Student: The target is a nuclear transport factor 2 family protein from Alphaproteobacteria.

Target sequence: MIIEEIRAAIAAKSSALVRRSADDLAALIHPDFLLVTAGGKALTKADYIDVAVRGKFVYHDQQVRELEVRLFGTTAVANMLQDDQYTIEGREVAETFYGLSIFTYVDGRWLWAASQTMLPKSP

Starting nanobody, numbered sequentially like the target: QVQLVESGGGLVQAGGSLRLSCAASGITVSTNSMAWYRQDPGKQRALVARIFRSGTLKYDDSVKGRFTISRDNAKNTVHLQMNSLKPEDTAVYYCNARSFREKKKYWGQGTQVTVSS

Modelled complex:
Amino acid sequence: MIIEEIRAAIAAKSSALVRRSADDLAALIHPDFLLVTAGGKALTKADYIDVAVRGKFVYHDQQVRELEVRLFGTTAVANMLQDDQYTIEGREVAETFYGLSIFTYVDGRWLWAASQTMLPKSP
Amino acid sequence: QVQLVESGGGLVQAGGSLRLSCAASGITVSTNSMAWYRQDPGKQRALVARIFRSGTLKYDDSVKGRFTISRDNAKNTVHLQMNSLKPEDTAVYYCNARSFREKKKYWGQGTQVTVSS
């Protein structure tokens, strides 16, 4: 139920990223959004959309596995494995990240409010 | 056990067409990244075309407009339609699958394409 709503929100965001659609990304992301990249940089909503649409990373696919969701009132905290395929400066990359994402329920839908990704380590 | 079996290679005159097929077992073509690579003697395999799990397509610049990658989910098969073939397209062509879940790449045994002038 809630997990499937969060899965759908993630899928919509990933589709918008692959299509490089600024409007669709903006509709899915909370105004006060904050993302911390695997490299340790903090991006606002405007920063993220700019990088996603005009940056050097061209995403071809992004899908999640092992999604777990915890509900805290109108806030959902999701953790997952995230399989990315993208091109950067002519180089194809396929990488799996461990991700933590926060969604907030606003006006009948889940908005992506915060996220951090990191490279997973072997257990 | 993942197995990829290529077919459809052969000898063709320049300007002709070939359709390569890759029959997959032990892996589902619709839920994995599938590709065709080529190998020239003494060189590493080079990407020709890829179909991502999202349905997005990527082609090497040398084949854009001439080659088309596609998948047939019902037959669990990936195809490479090769049109307007040139002698420079002569190579061994390999089917490739990438599984994120298994963190592995899988290869077929290859099929020879030879384009005569």

Tutor: All the structures and changes in binding here are predictions, not measurements.

Student: What happens in the mutant with F52R and R53K, both in the binder's CDR2?

Tutor: Predicted binding is much weaker, and no reliable pose emerges. In the starting design, F52 rests against the target's H60, D61 and Q85, while R53 forms salt bridges with its D61 and D83 and touches Q63. Lysine keeps the charge but offers fewer hydrogen bonds, and arginine replaces a rigid ring with a flexible chain. Either could be responsible.

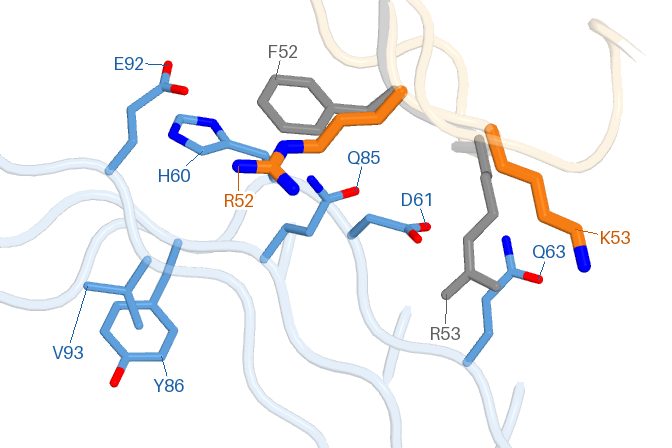
F52R and R53K laid onto the earlier pose near target H60, D61, Q63 and Q85, with old side chains gray, new ones orange and target residues blue. Throughout, dashed lines are the polar contacts of just the one model drawn; the text goes by what most predictions agree on, which may be fewer bonds.

Student: What about F52S with F100V?

Tutor: The pair is predicted to impair binding severely, leaving the pose uncertain. F100, in CDR3, lies against the target's D83, Q85 and A94. Both binder rings thus meet Q85, and shrinking them together probably removes too much packing surface.

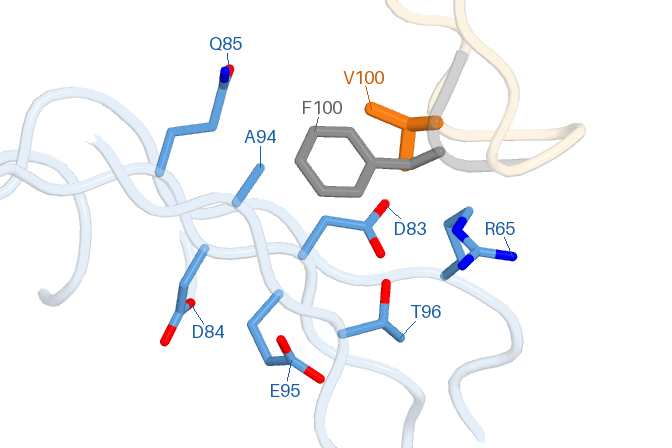
F100V laid onto the earlier pose near target D83, Q85 and A94.

Student: And F100M by itself?

Tutor: Predicted binding is improved. Methionine keeps the contacts with the target's D83, Q85 and A94 and adds E95. Its flexible, nonpolar chain may follow these strands more closely than a flat ring does. This mutant becomes the running best.

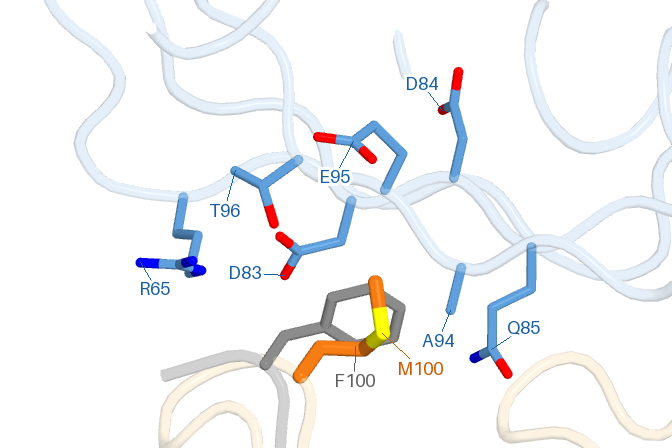
F100M beside target D83, Q85, A94 and E95.

Student: How does adding F52V and K58P go?

Tutor: Predicted binding is greatly reduced, with no dependable placement. In the running best, K58 of CDR2 hydrogen-bonds to the target's T87 and forms a salt bridge with its E92. Proline can do neither and constrains the backbone, while valine covers less surface than F52. Their effects can't be separated.

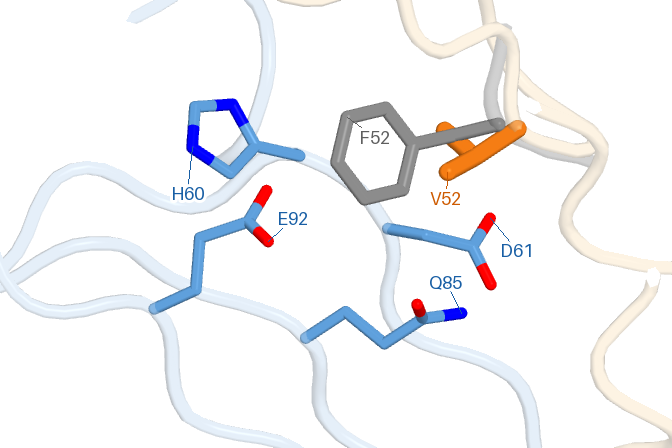
F52V laid onto the earlier pose near target H60, D61, Q85 and E92.

Student: What does F52L do alone?

Tutor: It is predicted to impair binding sharply, and the complex has no trustworthy pose. Leucine is still hydrophobic, so that property seems insufficient. The target's H60, D61 and Q85 may suit a broad aromatic face better than a branched chain.

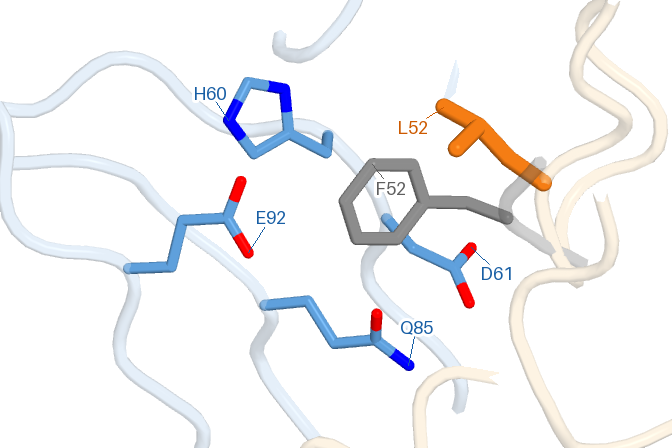
F52L with target H60, D61, Q85 and E92.

Student: What about R101Y, in CDR3?

Tutor: Predicted binding is far weaker, again without a reliable pose. The binder's R101 only grazes the target's R65, so its contacts don't explain the loss. It might support the loop's shape or supply useful charge near an acidic surface.

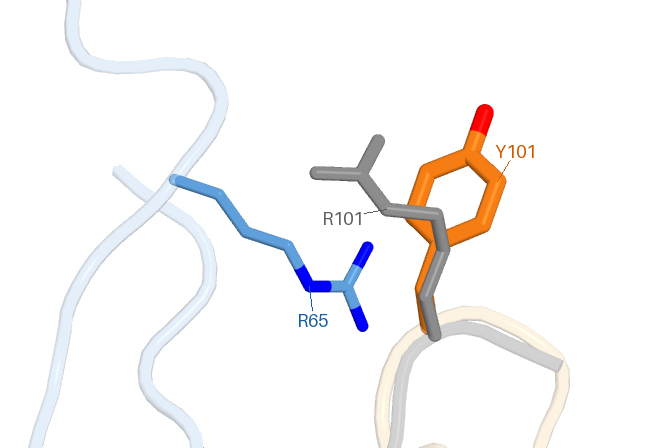
R101Y with target R65.

Student: Suppose S33G, in CDR1, is paired with R53K?

Tutor: Predicted binding drops steeply, and the binder's placement is unresolved. In the running best, S33 merely brushes the target's Q85, and R53 lies against its Q63. Glycine could loosen CDR1, or lysine could fit less well than arginine. R53K has now appeared in two much weaker mutants, but never alone.

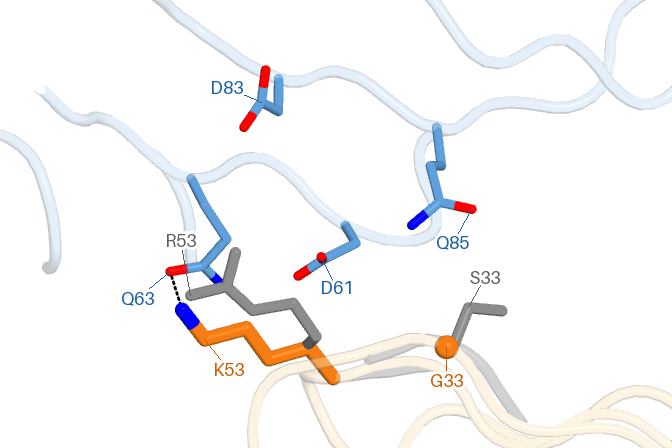
S33G and R53K with target D61, Q63, D83 and Q85.

Student: How do S54M and R98L fare?

Tutor: Predicted binding is reduced. S54, in CDR2, hydrogen-bonds to the backbone of the target's H60. Methionine loses that bond, though it keeps its own backbone bond to D61 and newly reaches S15, V18 and Q63. In CDR3, R98 hydrogen-bonds to the target's Q85 and rests on A94, whereas leucine hardly reaches either. The extra packing apparently can't make up for what is lost at one or both positions.

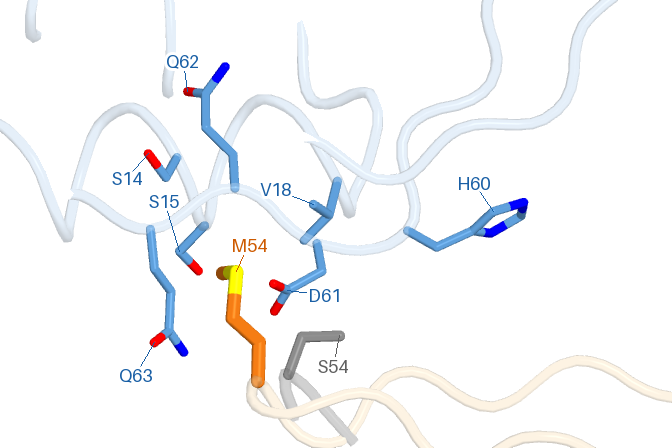
S54M with target S15, V18, H60, D61 and Q63.

Student: And T56S, in CDR2?

Tutor: Predicted binding is essentially unchanged. Serine still sits against the target's H60 but lacks threonine's hydrogen bond to that residue's backbone. The bond and the methyl group both seem dispensable here. The running best still carries only F100M.

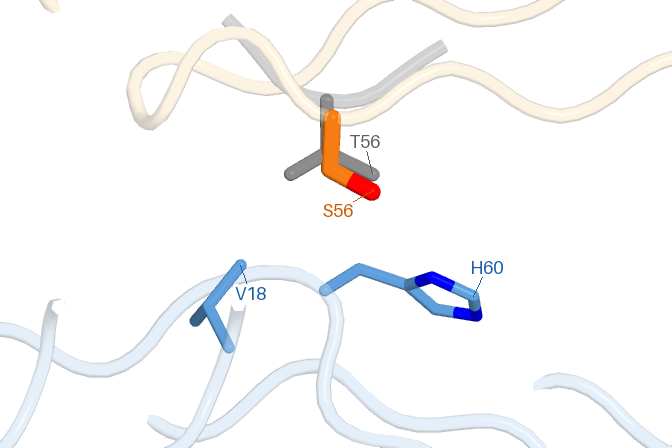
T56S with target V18 and H60.

Student: What about T56W with K58H?

Tutor: These are predicted to impair binding heavily, and no convincing pose is found. Tryptophan may crowd the target's H60 where the small T56 fits. Histidine is shorter than lysine and mostly neutral, so it may not replace K58's bonds to the target's T87 and E92. Either could contribute.

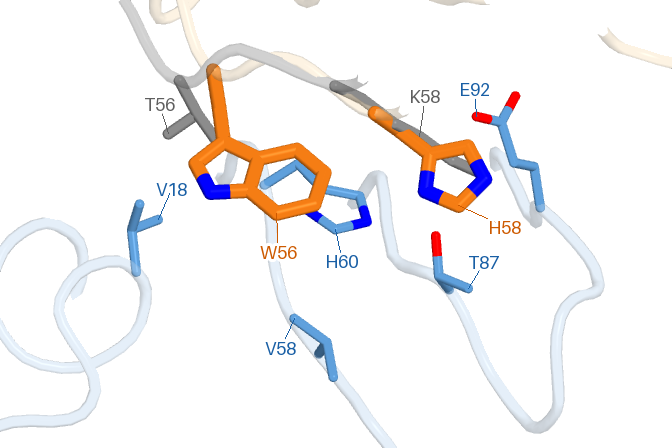
T56W and K58H with target H60, T87 and E92.

Student: What does F52Y do?

Tutor: It leaves predicted binding about the same. Tyrosine retains the packing against the target's H60, D61 and Q85 and adds a hydrogen bond to E92, while the binder's K58 loses its bond to T87. Those changes may cancel. Set beside F52L, this suggests that the aromatic ring is what matters. The running best keeps F52.

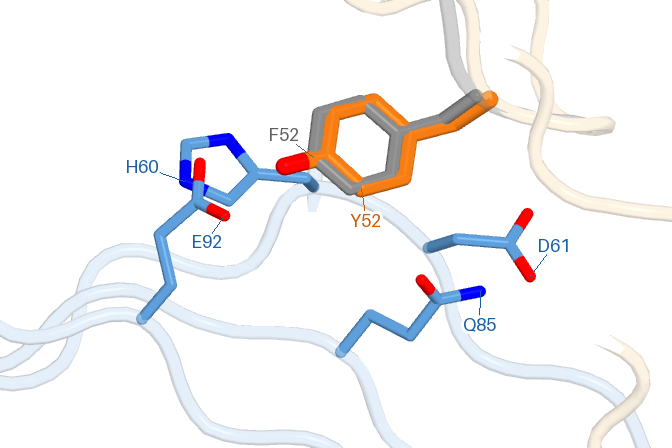
F52Y with target H60, D61, Q85 and E92.

Student: And F52N together with R101W?

Tutor: Predicted binding is much weaker, with the pose in doubt. Asparagine gives up the ring that meets the target's H60, D61 and Q85, and tryptophan replaces a positive charge near its R65. This echoes both F52L and R101Y, so each substitution is suspect.

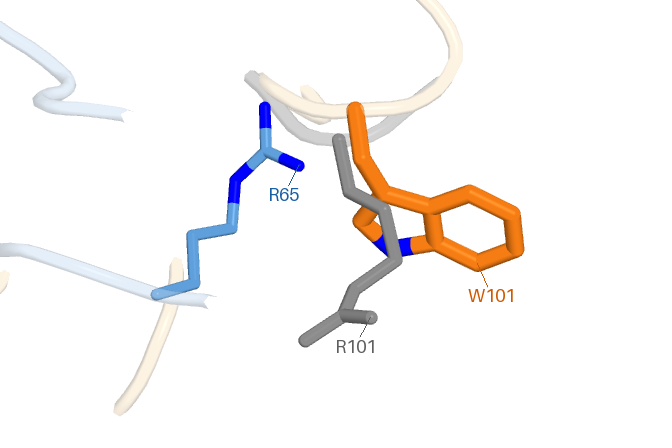
R101W laid onto the earlier pose near target R65.

Student: How about F52S with S54H?

Tutor: Predicted binding is strongly reduced, and the binder finds no reliable position. The ring at 52 is gone again, which may be enough. Histidine also puts bulk where S54's small hydroxyl meets the backbone of the target's H60, but its own effect is unknown.

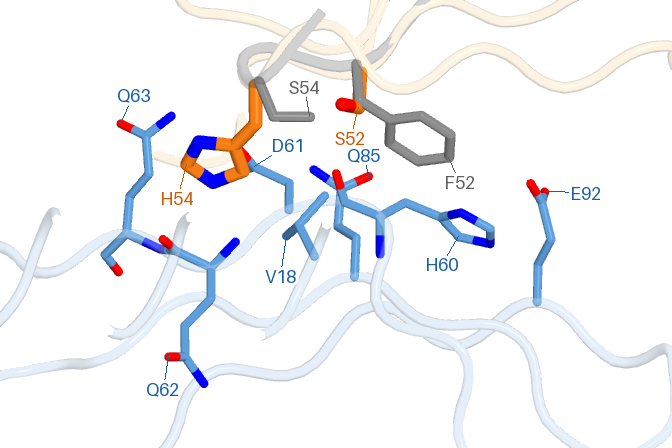
F52S and S54H laid onto the earlier pose near target H60, D61 and Q85.

Student: What follows from F52G and T56V?

Tutor: Far weaker predicted binding, and no credible pose. Valine resembles threonine in shape but can't form its side-chain hydrogen bond. Since T56S loses the bond to the target's H60 backbone at little cost, removing the whole side chain of F52 is the likelier cause.

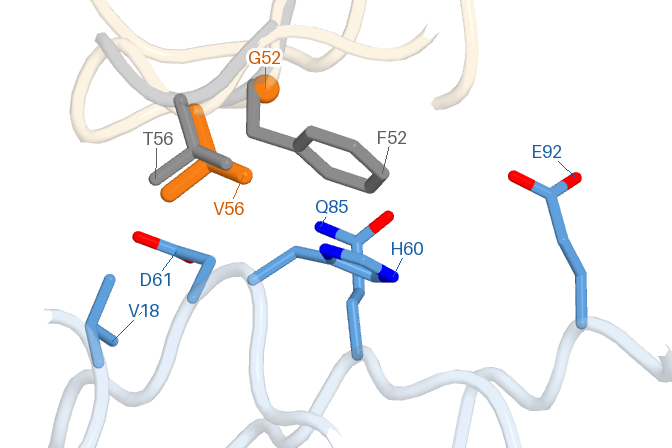
F52G and T56V laid onto the earlier pose near target H60, D61 and Q85.

Student: What about S54T with T56S?

Tutor: Predicted binding is much stronger. T54 keeps the hydrogen bond to the target's H60 backbone and still rests on D61, though its own backbone bond to D61 goes. S56 now hydrogen-bonds to H60. Elsewhere, the binder's L47 gains packing against E92 and its R53 against D61, while F52 leaves D61 and K58 loses its T87 bond and E92 packing.

T56S alone makes little difference, so the gain probably comes from S54T or from the pairing. Threonine's branch may settle the loop in a better position, though the contacts don't establish that. Both substitutions join F100M in the running best.

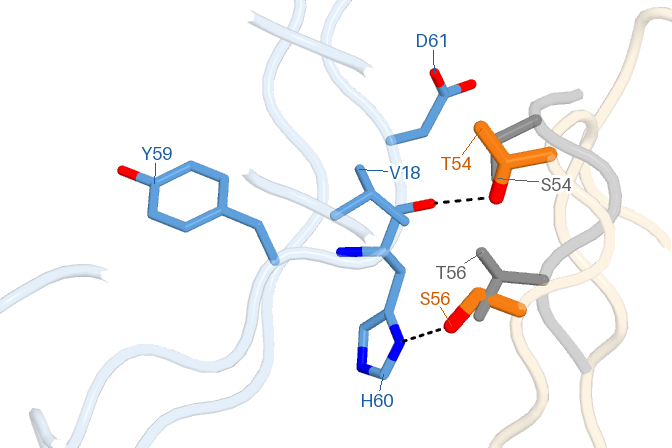
S54T and T56S with target V18, Y59, H60 and D61.

Student: And L57F with M100F on that design?

Tutor: They are predicted to impair binding greatly, with no dependable pose. M100F undoes the earlier favorable substitution, replacing the methionine that spans the target's D83, Q85, A94 and E95. Yet the starting design has a pose with F100, so L57F or the altered CDR2 may share the blame. L57 only skims the target's H60, and a ring there might disturb the loop.

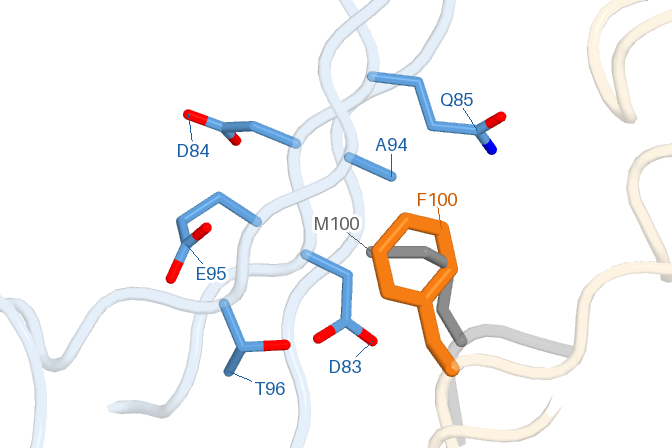
M100F with target D83, Q85, A94 and E95.

Student: How does the mutant with S33A and K58I do?

Tutor: Predicted binding is improved. Like serine, A33 hardly touches the target's Q85. K58 by now only brushes the target's H60, T87, G90 and E92, whereas isoleucine packs against H60 and E92. The binder's R98 also gains a salt bridge with E92, while L47 loses its packing there. Replacing a loosely engaged lysine with a compact nonpolar group plausibly helps, though S33A may contribute. Both enter the running best.

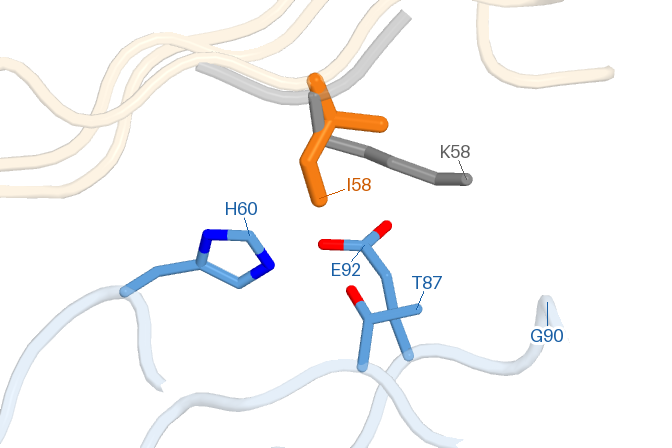
K58I with target H60, T87, G90 and E92.

Student: What about R50N and L57D, both in CDR2?

Tutor: Predicted binding is greatly reduced. R50 packs against the target's E92 and forms a salt bridge with it, while asparagine keeps only a hydrogen bond. D57 makes no lasting contact where leucine grazed H60. The binder's R98 also loses its bonds to Q85 and E92, although T54 gains contact with the target's V18. Removing a positive charge and adding a negative one probably suits this acidic surface poorly. Neither is kept.

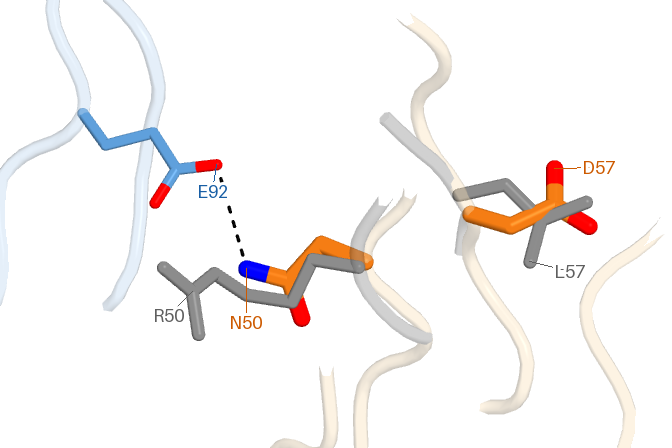
R50N and L57D with target E92.

Student: Which design comes out best overall?

Tutor: The one carrying S33A, S54T, T56S, K58I and F100M. Its predicted binding is much stronger than the starting design's, and its interface is modelled with confidence.

Final sequence: QVQLVESGGGLVQAGGSLRLSCAASGITVSTNAMAWYRQDPGKQRALVARIFRTGSLIYDDSVKGRFTISRDNAKNTVHLQMNSLKPEDTAVYYCNARSMREKKKYWGQGTQVTVSS

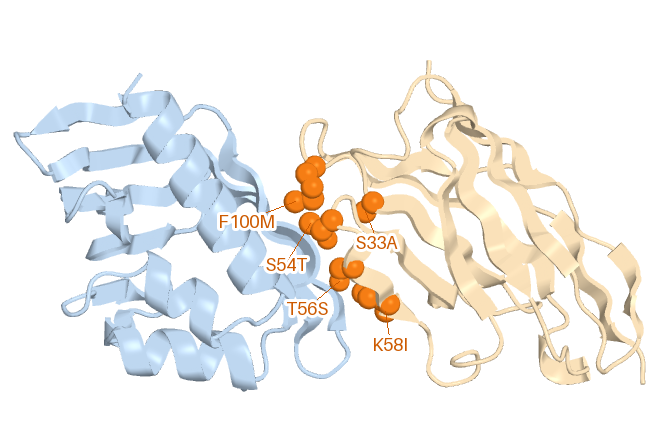
The final complex, with the target pale blue, the binder pale orange and side chains that differ from the start as orange spheres.

Student: So what does this target want from a binder?

Tutor: The predictions favor an aromatic ring, phenylalanine or tyrosine, at binder position 52, against the target's H60 and Q85. Small hydroxyl side chains, T54 and S56, hydrogen-bond to H60, and nonpolar I58 packs on H60 and E92. At binder position 100, methionine is preferred over phenylalanine for covering the target's D83, Q85, A94 and E95.

Arginines meet the target's acids: R50 and R98 pair with E92, and R53 with D61. Their individual worth is less certain, since each is replaced only alongside another substitution. R101 is also worth keeping, despite its modest contact with the target's R65.

The predictions argue most clearly against losing the ring at binder position 52 or putting one at 101. More tentatively, they disfavor bulky side chains at 54 and 56, and a shift toward negative charge in CDR2.